# Editing a nanobody against a viral terminase

The target is a terminase from a viral metagenome, and its sequence may represent just one domain of the protein. The site is mostly helical, combining leucine-rich surfaces with several arginines and a loop between helices. The binder is a 125-residue nanobody (VHH).

Target sequence: MATDSYTYGLSREEGQRLLVYRRALSAARTLLPHSPATHEVTAALSLALLDLLNLRDERRRDESRHQEEEHVEAMREEASRG

Starting nanobody: QVQLVESGGGVVQPGRSLRLSCAASGSTSGIIDMGWYRQAPGKQRELVASISTGDGGTNYADSVKGRFTISRDNSKNTMYLQMNSLKPEDTAVYYCYAFDVSLPEDTPVEQLAYWGQGTQVTVSS

Predicted complex (target, then binder):
């Protein structure tokens, strides 16, 4: 199965949230030639993007904590090889 | 290419007011929404207020309704956030953003909208 470049490095949940955002964006682009964007459409887009960014930040914090835990464990193992 | 320049943050006592500004420049014709979010240490980004360039309609977080007012000067591509009756829980970095439908659908996640660098608002006695 080939991964495409825009989803590379994303979790499954992040990928799902990105698809929701992109559907909303595509809908907004379709509607704009016929009517001005309404605040309901723009609010939905803004909230979807912020939700995606919050999920990404949460994942990155979890990854940083995991990396720090691995570092501390490696230092313990080195100290115990005496 | 759109640049956002924020100003107006600071340190104030509870009950006081601040007015934030966000000036947009560059290729602004694709912008359909501008707004503010805020982030306090250890918390998620929270939408504070937004305004549509289409119908001029606004959205506010429940925590700021009745105290904050977003407005836009269409002739200057500048957005304002009037923050009245400030509380310690309003302390955060405030970021303006602009949502632009001209961005390609396959734009990387970090580039999906234009963002300011943030302005600190601190409400403490």
């Amino acid at each position: 199965m080939a991964t495409d470049s825009y989803t590379y490095g994303l979790s499954r949940e992040e990928g799902q949230r990105l698809l929701v955002y992109r559907r909303a964006l595509s809908a907004a682009r379709t509607l704009l030639p016929h009517s001005p964007a309404t605040h309901e459409v723009t609010a939905a887009l803004s909230l979807a993007l912020l939700d995606l960014l919050n999920l990404r930040d949460e994942r990155r914090r979890d990854e940083s904590r995991h990396q720090e835990e691995e570092h501390v464990e490696a230092m313990r193992e080195e100290a115990s090889r005496g | 290419q759109v640049q956002l320049v924020e100003s107006g943050g600071g340190v104030v006592q509870p009950g006081r007011s601040l007015r934030l500004s966000c000036a947009a420049s560059g290729s602004t014709s694709g912008i359909i929404d501008m707004g503010w979010y805020r982030q306090a240490p250890g918390k998620q980004r929270e939408l504070v207020a937004s305004i549509s360039t289409g119908d001029g309609g606004t959205n506010y977080a429940d925590s700021v309704k009745g105290r904050f007012t977003i407005s836009r000067d269409n002739s200057k591509n500048t957005m304002y956030l009037q923050m009245n009756s400030l509380k310690p829980e309003d302390t955060a970095v405030y970021y303006c953003y602009a949502f632009d439908v001209s961005l390609p659908e396959d734009t990387p996640v970090e580039q999906l909208a234009y963002w300011g660098q943030g302005t600190q608002v601190t409400v403490s006695s």

All structures and effects here are predictions, with no binding measurements behind them. Numbering runs sequentially along each chain and follows no antibody scheme.

In the starting model, CDR1 and CDR2 meet the target around A37, H39 and T42. CDR3 reaches across target Y21, R22, R29 and L49, while framework residues cover target L50, L53 and N54. Each trial edits the best design so far, called the incumbent, and is compared with it.

## Trial 1: D55→Y

D55→Y in CDR2 is expected to reduce affinity. In the incumbent, D55 lies against target T38 and H39, hydrogen bonds to the backbone and side chain of H39, and pairs its own backbone with that of target A37. The variant cannot be placed reliably. A bulky ring plausibly fits poorly where a short carboxylate accepts hydrogen bonds. D55 stays.

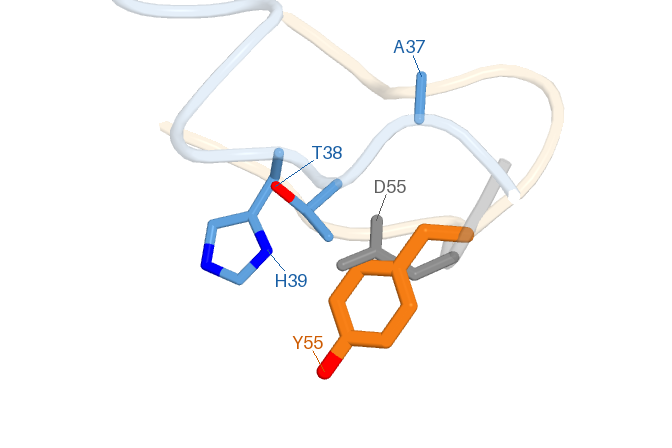
D55→Y overlaid on the earlier pose near target A37, T38 and H39, with the old side chain gray, the new one orange and target residues blue. Throughout, dashed lines are the polar contacts of just the one model drawn; some don't hold up in repeat predictions, and the text doesn't count them.

## Trial 2: T107→E

With T107→E in CDR3, predicted affinity is lower. T107 hydrogen bonds to target R22 through its backbone, and the variant has no dependable bound model. Glutamate can pair with arginine, but a nearby opposite charge does not guarantee a gain. The contacts leave the loss unexplained, and the starting design remains the incumbent.

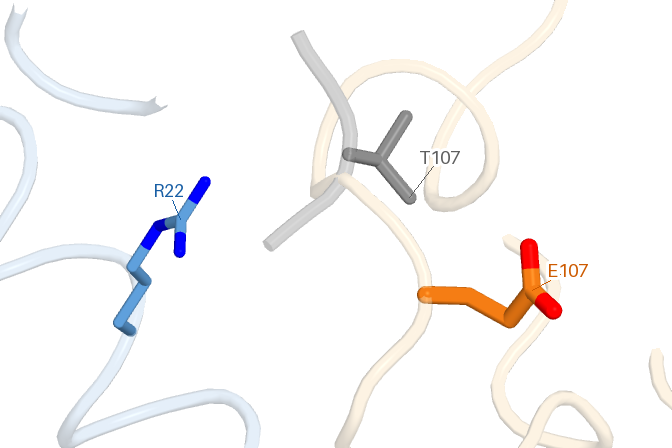
T107→E overlaid on the earlier pose beside target R22.

## Trial 3: D33→N and D106→H

D33→N in CDR1 and D106→H in CDR3 are together favored by the calculation. N33 keeps the aspartate's contact with target T42 and its hydrogen bond to S46, and adds a hydrogen bond to T42. H106 rests against target Y6 and R22, which D106 only grazes. Binder E105 and V109 also gain contact with target R22 and L53, respectively.

An amide can both donate and accept hydrogen bonds, which may suit these hydroxyl-bearing neighbors, and histidine offers a broader packing surface. Neither edit can be credited separately, and both are carried forward.

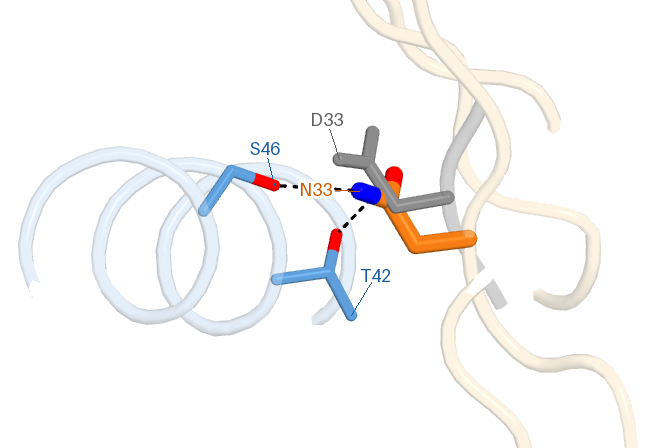
D33→N with target T42 and S46.

## Trial 4: P104→S

P104→S in CDR3 leaves predicted affinity about the same. The proline has no consistent contact with the target, whereas serine reaches target L25. That contact apparently adds little here, or is offset by greater loop flexibility. The incumbent keeps P104.

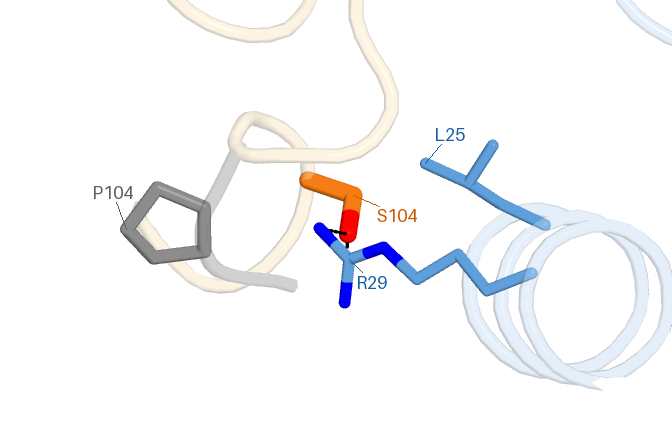
P104→S near target L25 and R29, with the old binder overlaid on the new pose.

## Trial 5: I32→L and S102→D

Combining I32→L in CDR1 with S102→D in CDR3 is expected to reduce affinity sharply. Binder I32 sits against target L32 and T42, and S102 only brushes target R29. No trustworthy placement emerges for the variant. Altered branching at position 32 or the new charge at 102 could be responsible, and neither edit is kept.

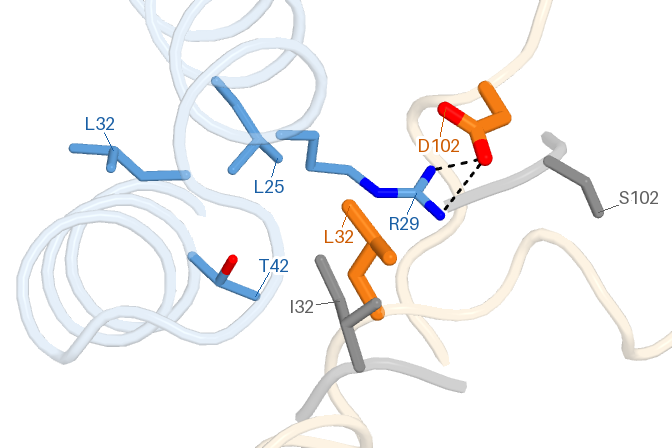
I32→L and S102→D with target L25, R29, L32 and T42.

## Trial 6: F99→Q and T107→E

The calculation is roughly indifferent to the CDR3 pair F99→Q and T107→E. F99 contacts target Y21 and L45. Glutamine gives up Y21 but stays against L45 and hydrogen bonds to its backbone. Where T107 now only skims target R22, E107 meets target Y6 and L10 and forms a salt bridge with R56.

Elsewhere, binder Y37 gains contacts while binder R45 and L47 lose some, so gains and losses may cancel. The incumbent is unchanged.

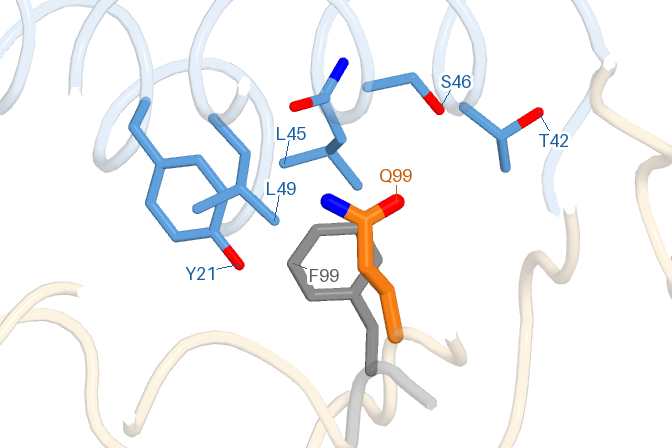
F99→Q among target Y21, T42, L45, S46 and L49.

## Trial 7: F99→L

Predicted affinity is higher with F99→L in CDR3. Leucine keeps the contact with target L45 and trades Y21 for S46. The loop's backbone bonding also shifts, as P104 gains a hydrogen bond to target R22 and L103 loses its bond to target R29. A smaller side chain that is still hydrophobic may sit more comfortably against this helix. L99 joins the incumbent.

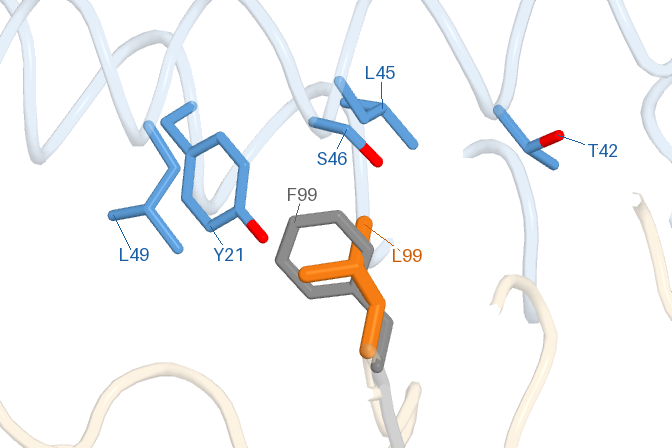
F99→L among target Y21, T42, L45, S46 and L49.

## Trial 8: P104→S and E105→D

P104→S with E105→D, both in CDR3, is expected to enhance affinity. S104 retains the backbone hydrogen bond to target R22 and adds contact with L25 and S26. Residue 105 stays at the fringe of R22 in either form. Binder V101 gains contact with target A28, and the backbones of binder H106 and L112 bond to target R22 and Y21, respectively.

These changes suggest that the loop as a whole seats better. P104→S alone is neutral in trial 4, but on a different incumbent, so the gain cannot be assigned to E105→D. Both edits are kept.

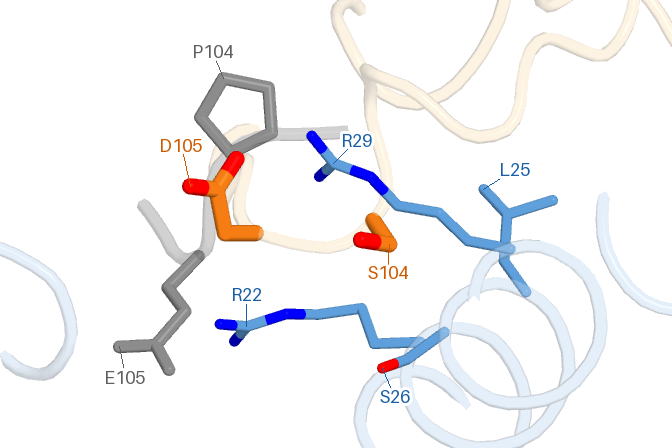
P104→S and E105→D near target R22, L25, S26 and R29, with the old binder overlaid on the new pose.

## Trial 9: D55→N

D55→N in CDR2 is strongly disfavored by the calculation. D55 hydrogen bonds to target H39 while lying close to the like charge of target E40. Asparagine would remove that repulsion with little change in size, yet the variant's placement is uncertain. The carboxylate's bonds to H39 probably outweigh the cost of E40, and D55 stays.

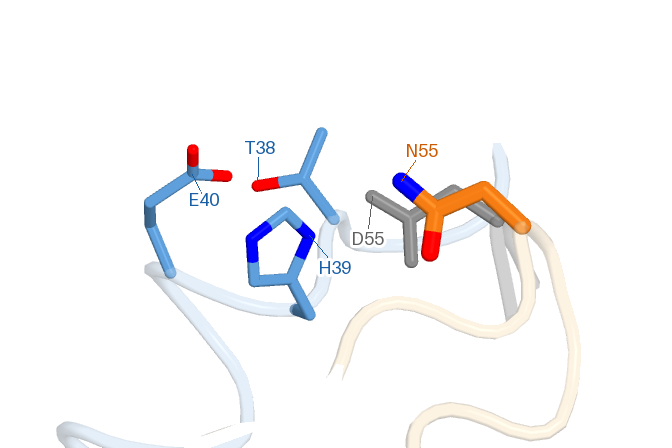
D55→N overlaid on the earlier pose near target T38, H39 and E40.

## Trial 10: L103→S

Predicted affinity is much lower with L103→S in CDR3. L103 makes only marginal contact with target L25, and serine gains a backbone hydrogen bond to target R29. However, binder S104 loses target L25 and S26, and binder H106 loses its backbone bond to target R22. Leucine may therefore support the loop shape that its neighbors need. It is retained.

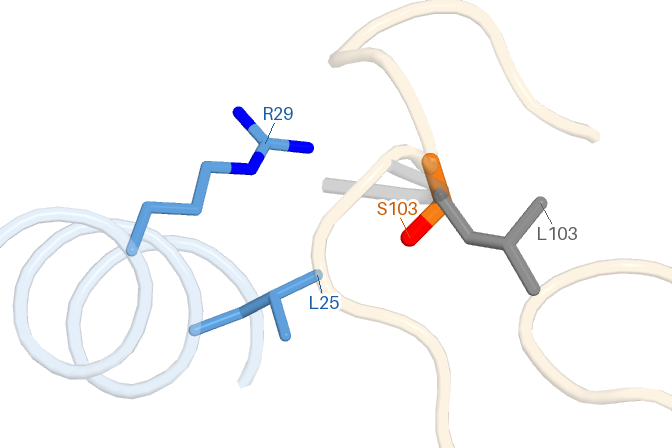
L103→S with target L25 and R29.

## Trial 11: L112→S

L112→S in CDR3 is expected to reduce affinity greatly. L112 nestles among target L18, Y21, R22 and L49, with a backbone hydrogen bond to Y21. The variant yields no reliable complex. Small, polar serine presumably leaves this largely hydrophobic patch unfilled, and the edit is dropped.

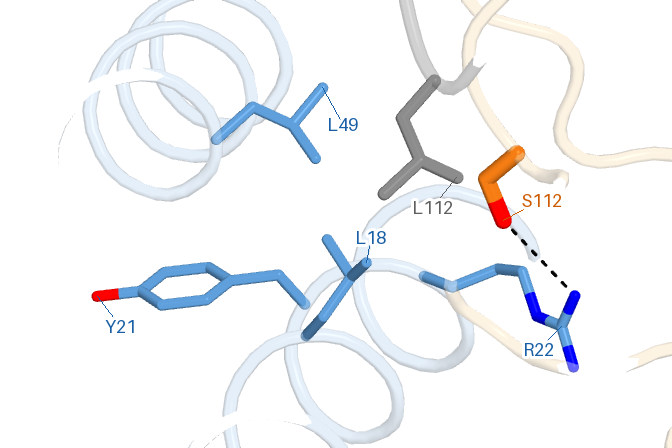
L112→S among target L18, Y21, R22 and L49.

## Trial 12: D55→E and L99→E

The calculation strongly disfavors D55→E in CDR2 combined with L99→E in CDR3. In the incumbent, D55 bonds to target H39 and L99 lies on target L45 and S46. The variant's contacts cannot be established. A longer acid may overshoot H39, and a charge beside L45 may be costly to bury, but these effects are not separated. Neither edit is kept.

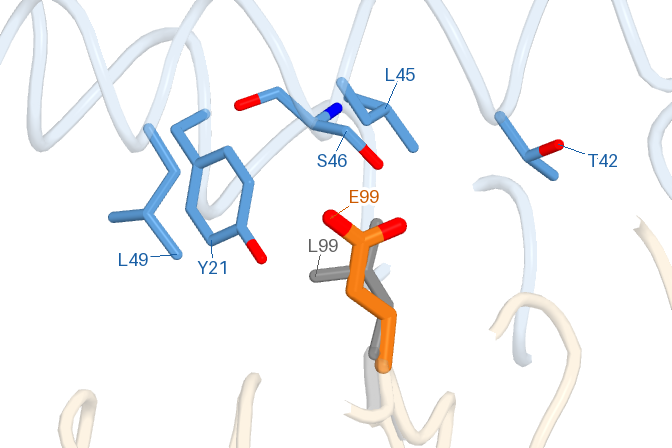
L99→E overlaid on the earlier pose among target Y21, T42, L45, S46 and L49.

## Trial 13: D55→N and T107→F

With D55→N in CDR2 and T107→F in CDR3, predicted affinity is far lower. N55 lacks the aspartate's hydrogen bonds and only grazes target P36, T38 and H39. Binder S52 also loses its bond to the backbone of target A37. Residue 107 exchanges target T7 for Y8 and L18.

Trial 9 shows that D55→N alone causes a large predicted loss on this incumbent, and phenylalanine does not rescue it. Both edits are discarded.

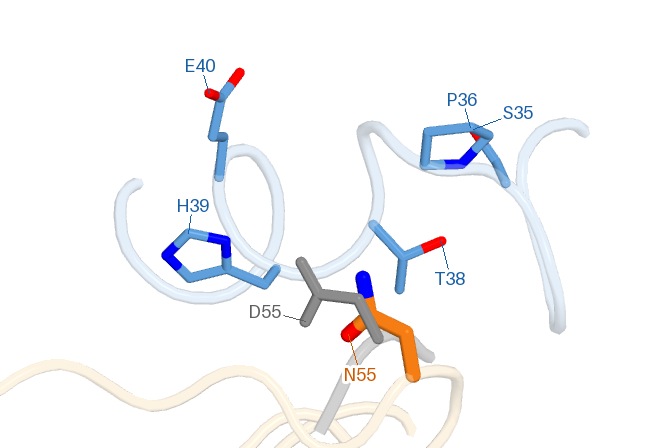
D55→N with target S35, P36, T38, H39 and E40.

## Trial 14: V101→E

V101→E in CDR3 is disfavored by the calculation. Valine contacts target A28, R29 and L32. Glutamate keeps R29 and L32 but loses A28 and forms no salt bridge with the arginine, while binder S104 loses target S26. This spot seems to reward compact nonpolar packing more than a complementary charge. V101 stays.

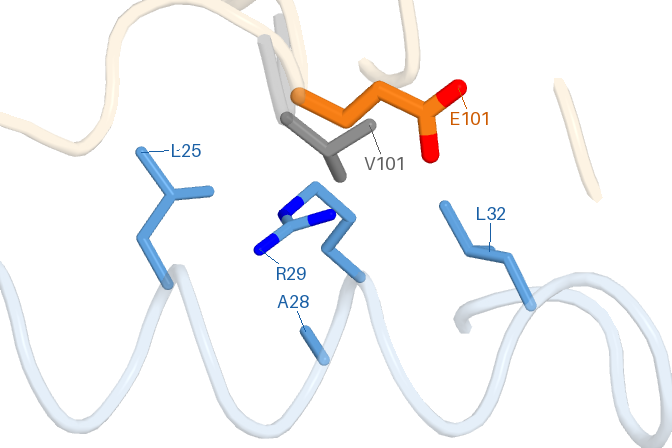
V101→E with target L25, A28, R29 and L32.

## Trial 15: S52→P

S52→P in CDR2 is expected to reduce affinity substantially. Serine touches target H39 and hydrogen bonds to the backbone of A37. Proline contacts target H39 and T42 but cannot donate that bond, and its ring may strain CDR2. Framework residues R45 and L47 also lose contacts with target N54 and L50, respectively, suggesting a wider shift. The incumbent keeps S52.

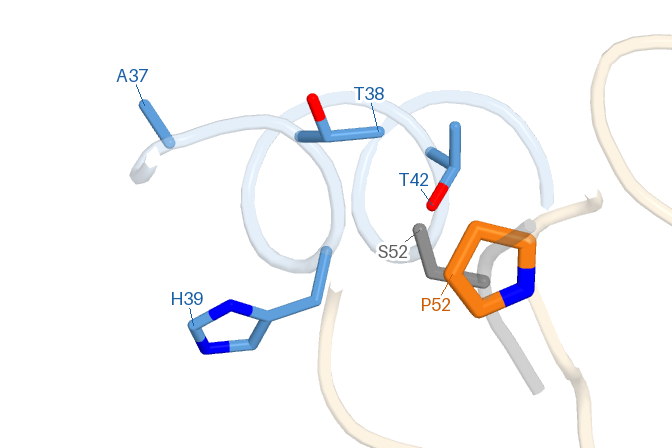
S52→P with target A37, T38, H39 and T42.

## Trial 16: I32→F

Predicted affinity is much lower after I32→F in CDR1. I32 rests on target T42, and the variant cannot be positioned with confidence. The aromatic ring may not fit the available space. A preference for isoleucine's shape would also agree with trial 5, although a second edit clouds that comparison. I32 is retained.

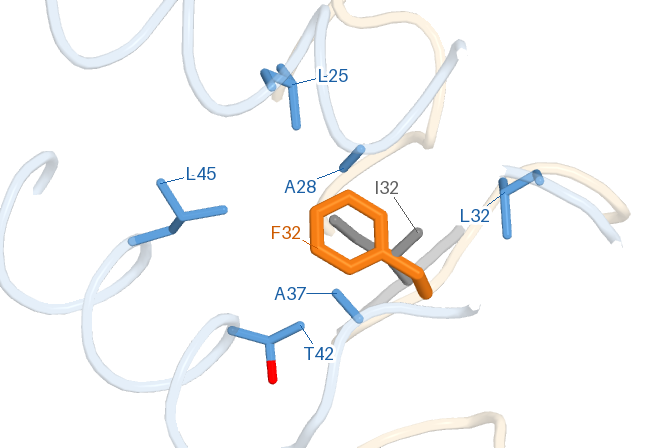
I32→F overlaid on the earlier pose near target L25, A28, L32, A37, T42 and L45.

## Final design: D33→N, F99→L, P104→S, E105→D and D106→H

The best design is the incumbent from trial 8, which also carries the edits of trials 3 and 7. The calculation strongly favors it over the start, and its interface is predicted with confidence.

Final nanobody: QVQLVESGGGVVQPGRSLRLSCAASGSTSGIINMGWYRQAPGKQRELVASISTGDGGTNYADSVKGRFTISRDNSKNTMYLQMNSLKPEDTAVYYCYALDVSLSDHTPVEQLAYWGQGTQVTVSS

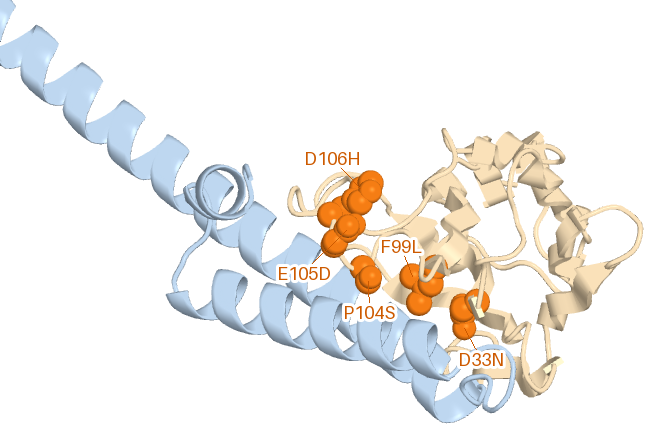
The final complex, with the target pale blue, the binder pale orange and side chains that differ from the start shown as orange spheres.

## What this target wants from a binder

Around target A37 to H39, the predictions favor short hydrogen-bonding side chains, namely serine at binder position 52 and aspartate at 55. Beside target T42 and S46, they favor keeping I32, and they favor N33 when it is introduced together with H106.

Along the helices, the calculation prefers aliphatic side chains: binder L99 against target L45 and S46, V101 against target A28 and L32, and L112 among target L18, Y21 and L49. It also favors a CDR3 carrying L103, S104 and D105, in which the backbone hydrogen bonds to target R22. Binder Y37, R45, L47, Y97, V109, E110 and W115 supply much of the remaining modelled interface, though no trial tests them.

The predictions argue against replacing D55, even with asparagine, and against proline at 52, phenylalanine at 32 or serine at 103 or 112. They give no support to adding an acid merely because a target arginine is near. They also suggest caution with loop residues that hardly meet the target, since these may hold their neighbors in place.